# Designing a minibinder for a Sulfurimonas YfiR family protein

The target, a YfiR family protein from Sulfurimonas (possibly a single domain of it): MKVIISIFLFYSFLFSKTIDNSLLDIHATIMPKVLLLEHNIEYKIINNKINITIAYEKNSYKDMKFLKKAIESKYPNGISGYEIEIDFINYDTFTKCKETTNILYIFPSSQKNINNIINEYRKCDAVTFASEKEYLENGAMISIDVGKKVKPIVNLKAVKRSGISFKPVLLSISKVYKK

The starting binder, 64 residues long: MSLATFELTLSLLEDWATFSLEEIKRKIGGDTPKGKAMQKDVIEDFKRLVAMVTKKYEEDMAAQ

This is the structural model for those sequences.
């Protein structure tokens, strides 16, 4: 019984430590900066707050909480004089986009959920930031390419379709999604 | 671009270089011949991008 309990606790400990937090740290650092390179962001800010919405489902709940803490840790006093507000939207229960959202972070979910939330948040003039590069195919605007180098990747077609534009310098320093 | 945009962009470039160097150290090793070559490429790319962004900023300031 003690040996079985020790093995079980050891496995629980390993699962808790095997979450890839380095990618979430990269996203937490880069996402607010990319948002502030959106061309008209100053006109979308209400009450001096940038609004980050994190789309999640039960399987990503732990990662969602980590991402929130990572953003707050990296920007405890906000960014560029703006405060950061973080809220959540559940793939299984949302009905419409939150008009206050400046940027939507997209955790993994079914193709149906990914398509639905990207299409819905286009209506609210929100930047869509994908946790996985593959969601650029679904119409997300921004992701991070983690290969030989860590760089943003911008989906020009999705950006054009949304009516959102970024300051030209973002495109000059980013990879471009070719489709 | 504005000064605020220029500073933000440089900060973003520094982040990308830092994360890229950390990934090389973690996955390849910073002291190996392969790791050294990859780190050199990151630093050269960072210097090129900083120079490009700085030139664009200086051109914008001269046009004012």
């Amino acid at each position: 019984m003690k040996v079985i309990i020790s093995i079980f606790l050891f496995y629980s400990f390993l699962f808790s430590k095997t979450i890839d937090n380095s990618l979430l740290d990269i996203h937490a650092t880069i996402m607010p900066k990319v948002l502030l390179l959106e061309h008209n962001i100053e006109y979308k800010i209400i009450n001096n707050k940038i609004n980050i919405t994190i789309a999640y489902e039960k399987n990503s709940y732990k990662d969602m909480k980590f991402l929130k803490k990572a953003i707050e840790s990296k920007y405890p006093n906000g960014i560029s004089g703006y405060e950061i507000e973080i809220d959540f939207i559940n793939y299984d229960t949302f009905t419409k986009c939150k008009e206050t959202t400046n940027i939507l972070y997209i955790f993994p979910s079914s193709q149906k959920n990914i398509n639905n939330i990207i299409n819905e948040y286009r209506k609210c003039d929100a930047v869509t930031f994908a946790s996985e590069k593959e969601y650029l195919e679904n119409g997300a605007m921004i992701s991070i390419d983690v290969g030989k180098k860590v760089k943003p990747i911008v989906n020009l077609k999705a950006v054009k379709r949304s009516g959102i534009s970024f300051k030209p310098v973002l495109l000059s320093i980013s990879k471009v999604y070719k489709k | 671009m504005s000064l605020a945009t220029f500073e933000l962009t440089l900060s973003l470039l520094e982040d990308w270089a830092t994360f890229s160097l950390e990934e090389i150290k973690r996955k390849i090793g910073g002291d190996t011949p392969k790791g050294k070559a990859m780190q050199k490429d990151v630093i050269e790319d960072f210097k090129r991008l900083v120079a490009m962004v700085t030139k664009k900023y200086e051109e914008d300031m001269a046009a004012q």

The site on the target includes a helical stretch from Ser22 to Leu37, strand and loop residues from Val146 to Pro152, and a patch from Lys167 to Ile173. It mixes hydrophobic side chains with several lysines, and the binder faces it with two helices.

All structures and binding outcomes here come from computation, and none from measurement. Each candidate is made from the baseline, the best design so far, and compared with it.

## Met1 to Gly and Asp41 to His

The binder's Met1 rests on the target's Val169, while its Asp41, in the second helix, forms a salt bridge with the target's Lys149. What happens with glycine and histidine in their places?

The candidate ranks lower, and the baseline stays. Neither new residue keeps a steady contact. The binder's Thr5 gains a hydrogen bond to the target's Lys167, and its Lys56 loses one to the target's Ser172. Lost packing at the chain's start may matter, or histidine may suit its spot poorly; the effects cannot be separated.

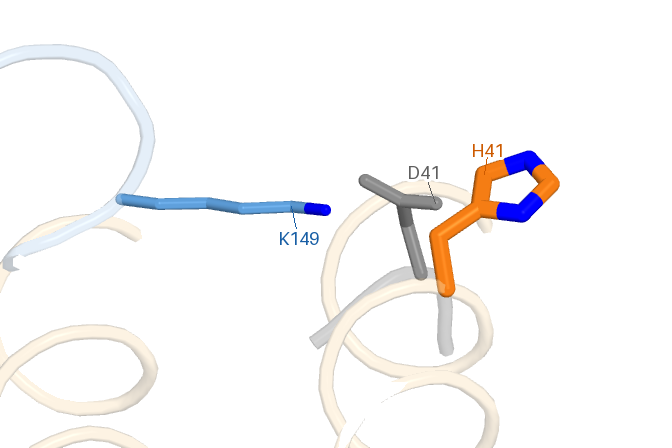
Binder Asp41 to His, with the old side chain in gray, the new one in orange and the target's Lys149 in blue. Only one of the repeated predictions is pictured each time, with dashes for its possible hydrogen bonds; a bond that most other predictions lack is treated as absent in the text.

## Glu22 to Gln and Phe46 to Tyr

Neither Glu22, in the binder's first helix, nor Phe46, in its second, steadily touches the target. What do glutamine and tyrosine do here?

The predicted effect is positive, and this pair becomes the baseline. The new residues make no steady contact either, and the binder's Lys56 loses its hydrogen bond to the target's Ser172. The contacts do not explain the gain, and neither replacement can be credited alone.

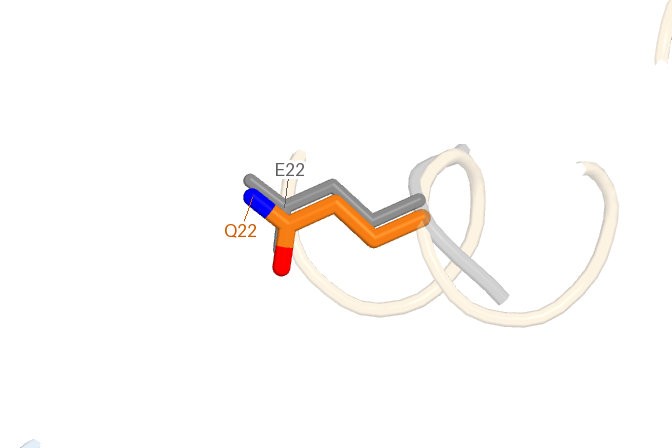
Binder Glu22 to Gln, with no target residue near enough to draw.

## Asp45 to Val

In the binder's second helix, Asp45 lies against the target's Lys149 and forms salt bridges with it and Lys151. How does valine fare?

The modelled interaction gets much weaker, so Asp45 stays. Valine only grazes Lys149, and the binder's Trp16 slips off the target's Pro152 and Ile173. A hydrophobic side chain cannot balance the lysines' positive charge, which is the likely cost.

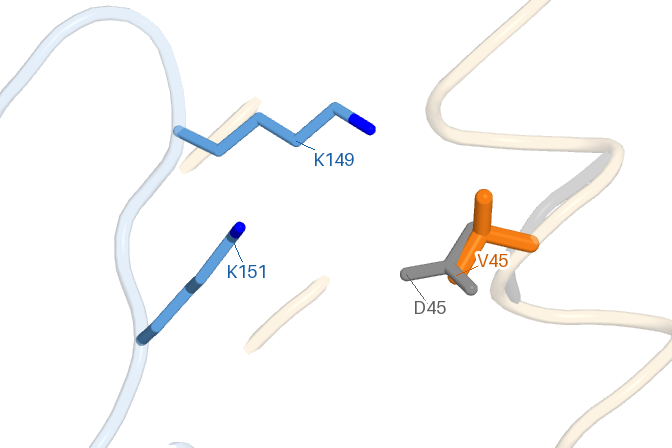
Binder Asp45 to Val, beside the target's Lys149 and Lys151.

## Asp45 to Glu

What if the binder's Asp45, paired with those same target lysines, becomes the longer glutamate?

The ranking is essentially unchanged, as is the baseline. Glutamate keeps the salt bridges. The binder's Trp16 trades the target's Pro152 and Ile173 for Lys149, and its Glu23 leaves the target's Val146. Since Trp16 shifts here without penalty, valine's trouble probably lies in the missing charge.

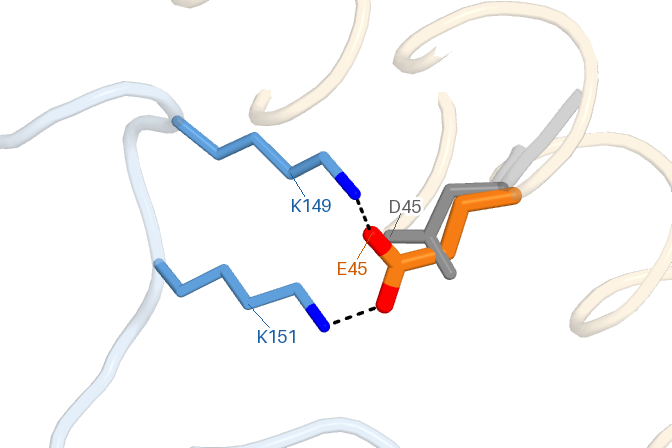
Binder Asp45 to Glu, beside the target's Lys149 and Lys151.

## Leu12 to Lys

Leu12, in the binder's first helix, nestles against the target's Ile30 and Lys33. What follows from a lysine there?

This candidate ranks far lower and is dropped. No reliable bound arrangement emerges, so its contacts cannot be read. Lysine would probably bury a charge among hydrophobic groups, close to the like charge of the target's Lys33.

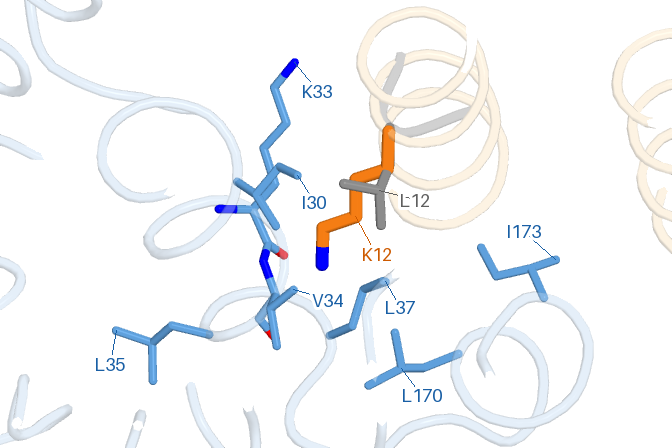
Binder Leu12 to Lys, overlaid on the earlier design's pose, with target residues including Ile30, Lys33 and Ile173.

## Leu8 to Phe and Phe19 to Tyr

Along the binder's first helix, Leu8 touches the target's Lys33, Leu36 and Leu37, and Phe19 covers the target's Ile26, Thr29, Ile30 and Val150. How do phenylalanine at 8 and tyrosine at 19 compare?

The predicted effect is strongly negative, and neither is kept. Phe8 retains leucine's partners and reaches the target's Ile79. Tyr19 hydrogen bonds to the target's Asp25 and Thr29 but leaves Ile30. Added contacts need not mean a better fit: the bulkier ring at 8 may crowd the interface, though this pair cannot establish that.

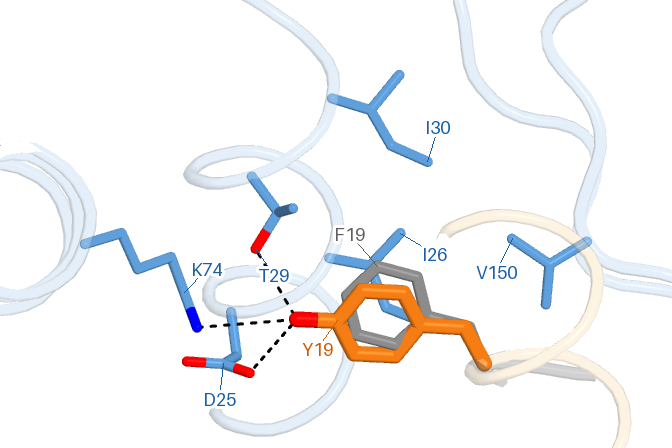
Binder Phe19 to Tyr, with target residues including Asp25, Ile26, Thr29, Ile30 and Val150.

## Trp16 to Met

In the baseline, Trp16 of the binder's first helix leans on the target's Lys151, Pro152 and Ile173. What does methionine change?

The modelled interaction gets stronger, and Met16 joins Gln22 and Tyr46 in the baseline. It keeps Lys151 and Pro152 but gives up Ile173, while the binder's Phe19 gains contact with the target's Asp25. A slimmer, flexible hydrophobic chain may let the helix settle more comfortably than a rigid indole does.

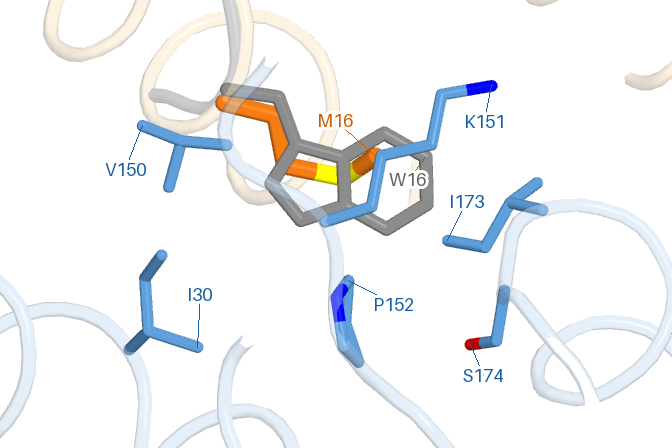
Binder Trp16 to Met, with target residues including Lys151, Pro152 and Ile173.

## Thr5 to Glu and Asp45 to Glu

Early in the binder's first helix, Thr5 touches the target's Lys167, while binder Asp45 pairs with the target's Lys149 and Lys151. What comes of glutamate at both positions?

The candidate ranks level with the baseline, which stands. Glu5 forms a salt bridge with Lys167 and touches the target's Val169, and Glu45 preserves the lysine pairing. A salt bridge at the edge may add little because water competes for the charges.

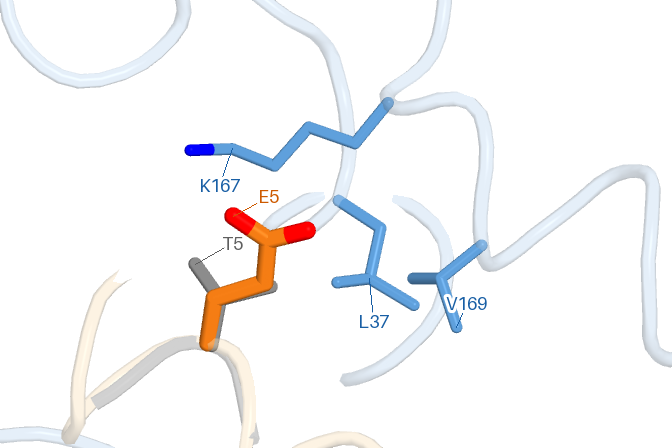
Binder Thr5 to Glu, near the target's Leu37, Lys167 and Val169.

## Phe19 to Tyr and Glu23 to Arg

The binder's Phe19 now contacts the target's Asp25, Ile26, Thr29, Ile30 and Val150, and its Glu23, a turn along, meets the target's Val146. Where do tyrosine and arginine leave the design?

The predicted effect is neutral, and the baseline holds. Arg23 still meets Val146. Tyr19 loses Ile30 but hydrogen bonds to the target's Asp25, Thr29 and Lys74, perhaps an even trade. This casts suspicion on Phe8 in the earlier pair, although the baseline and accompanying replacement both differ.

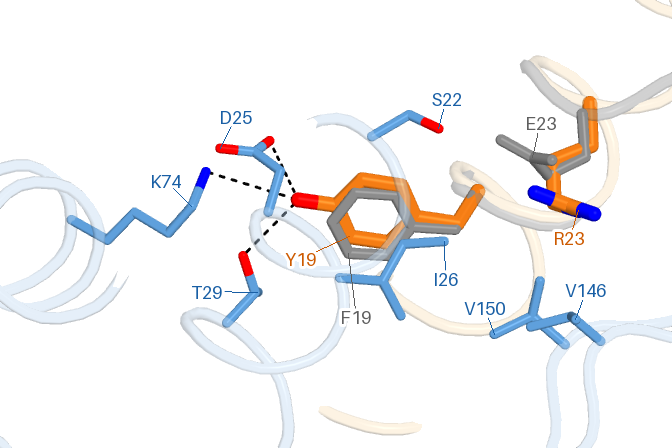
Binder Phe19 to Tyr and Glu23 to Arg, with target residues including Asp25, Thr29, Lys74 and Val146.

## Leu49 to Met

Leu49, in the binder's second helix, sits against the target's Ile173. Does methionine make a difference?

The modelled interaction barely changes, so leucine remains. Met49 keeps that contact, and the binder's Met16 also reaches Ile173. These similarly sized hydrophobic chains seem to serve equally well.

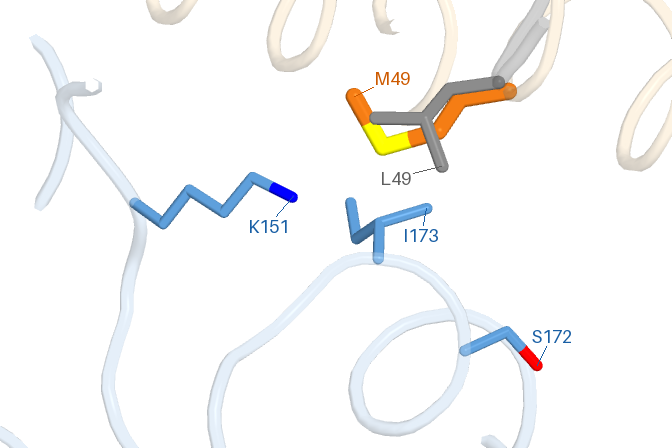
Binder Leu49 to Met, near the target's Lys151, Ser172 and Ile173.

## Asp41 to Glu

The binder's Asp41 forms a salt bridge with the target's Lys149. What does lengthening it to glutamate do?

The candidate ranks about the same and is not adopted. Glu41 merely brushes Lys149, without the salt bridge. That pairing therefore looks dispensable, perhaps because the binder's Asp45 engages the same lysine, and its loss alone probably does not explain the Gly1 and His41 result.

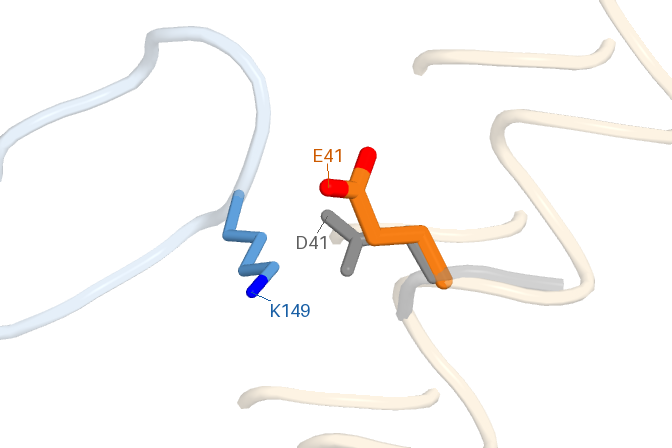
Binder Asp41 to Glu, beside the target's Lys149.

## Leu49 to Ile

How does the design respond when the binder's Leu49, resting on the target's Ile173, becomes isoleucine?

There is little predicted effect, and Leu49 stays. Ile49 only skims the target's Lys151 and Ile173, suggesting that close packing here is not essential.

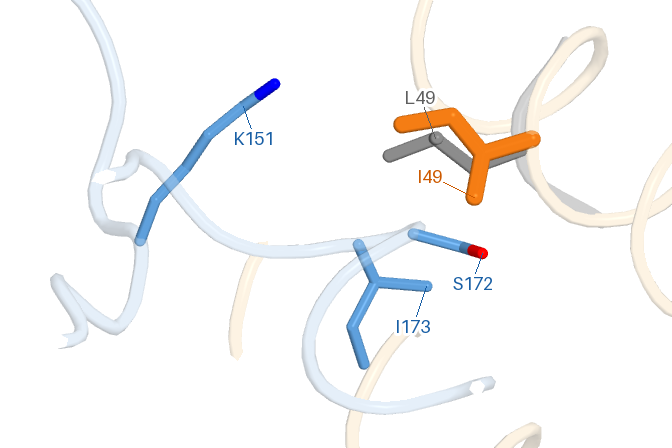
Binder Leu49 to Ile, near the target's Lys151, Ser172 and Ile173.

## Glu23 to Met and Asp45 to Glu

The binder's Glu23 touches the target's Val146, and its Asp45 bridges the target's Lys149 and Lys151. What is the result with methionine and glutamate, respectively?

The modelled interaction holds steady, leaving the baseline in place. Met23 makes only glancing contact with the target's Val146 and Val150, probably too little to reward a hydrophobic chain. Glu45 keeps the salt bridges.

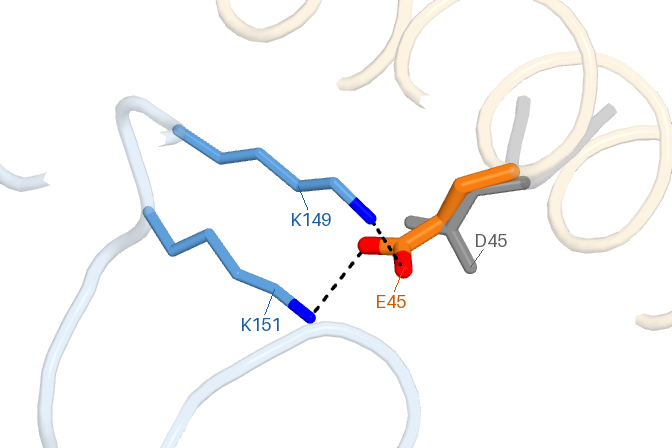
Binder Asp45 to Glu, with the target's Lys149 and Lys151.

## Ile24 to Val

Ile24, in the binder's first helix, has no steady target contact. Does shortening it to valine matter?

The ranking hardly moves, and isoleucine is retained. Val24 also makes no lasting contact, so the missing carbon probably goes unnoticed at the interface.

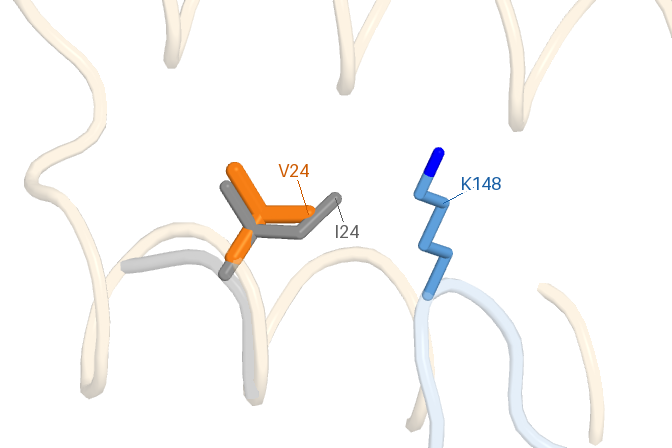
Binder Ile24 to Val, near the target's Lys148.

## Lys27 to Ala and Arg48 to Leu

Lys27, in the binder's first helix, grazes the target's Val146, while Arg48, in the second, brings a like charge near the target's Lys151. What happens with alanine and leucine instead?

The predicted effect is negligible, and neither is carried forward. Both new residues lack steady contacts. The apparent repulsion disappears without benefit, perhaps because water and nearby acidic residues already soften it.

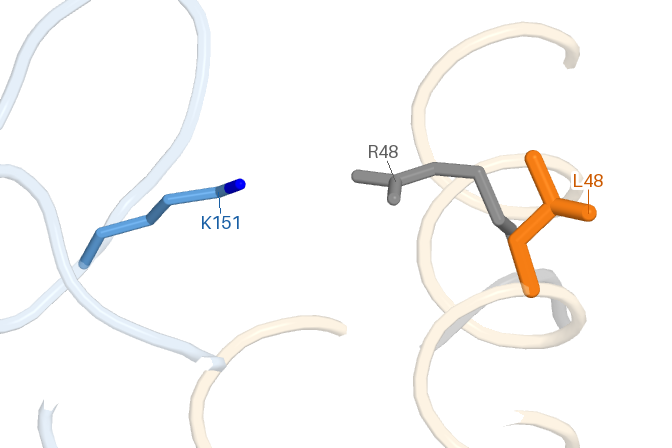
Binder Arg48 to Leu, near the target's Lys151.

## Glu23 to Ile and Asp45 to Glu

With the binder's Glu23 on the target's Val146 and its Asp45 at the target's Lys149 and Lys151, how do isoleucine at 23 and glutamate at 45 perform?

This candidate ranks alongside the baseline without displacing it. Ile23 lightly touches the target's Ile26, Val146 and Val150, and Glu45 again maintains the salt bridges. Position 23 seems too peripheral for its chemistry to count for much.

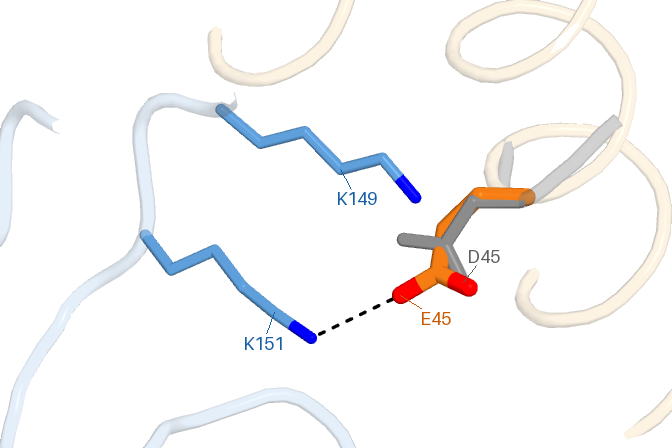
Binder Asp45 to Glu, next to the target's Lys149 and Lys151.

## The resulting design

The best design carries Trp16 to Met, Glu22 to Gln and Phe46 to Tyr. It ranks far higher than the start, with a confidently predicted interface.

Its sequence: MSLATFELTLSLLEDMATFSLQEIKRKIGGDTPKGKAMQKDVIEDYKRLVAMVTKKYEEDMAAQ

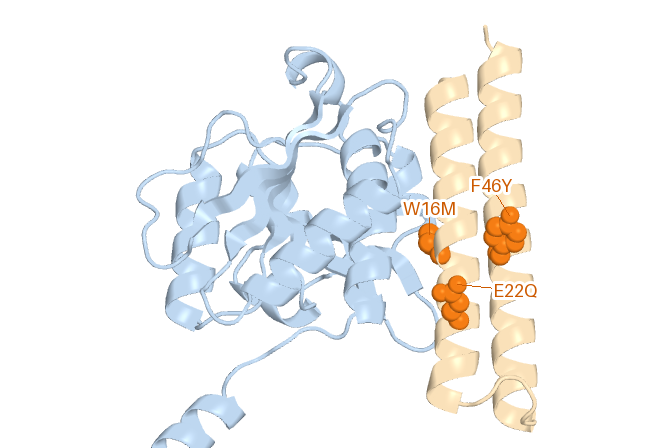
The whole final complex, with the target in pale blue, the binder in pale orange and side chains that differ from the start as orange spheres.

## What this target wants

The predictions favor a hydrophobic face on the binder's first helix: Leu8 against the target's Leu36 and Leu37, Leu12 against its Ile30 and Ile173, and an aromatic ring at 19 over its Ile26 and Val150. At binder position 16, beside the target's Pro152, they prefer methionine to tryptophan. The binder's Ser11 and Asp15 engage the target's Lys33, and its Ser20 hydrogen bonds to the backbone of the target's Val150, though these go untested.

On the second helix, the predictions favor an acid at 45, either aspartate or glutamate, facing the target's Lys149 and Lys151. Gln22 and Tyr46 are favored as a pair, for reasons the contacts leave open. Binder positions 5, 23, 24, 27, 48 and 49 appear tolerant of the replacements tried.

The clearest things to avoid, by prediction, are lysine at 12 and losing the negative charge at 45. Phenylalanine at 8 and the combination of Gly1 with His41 also warrant caution.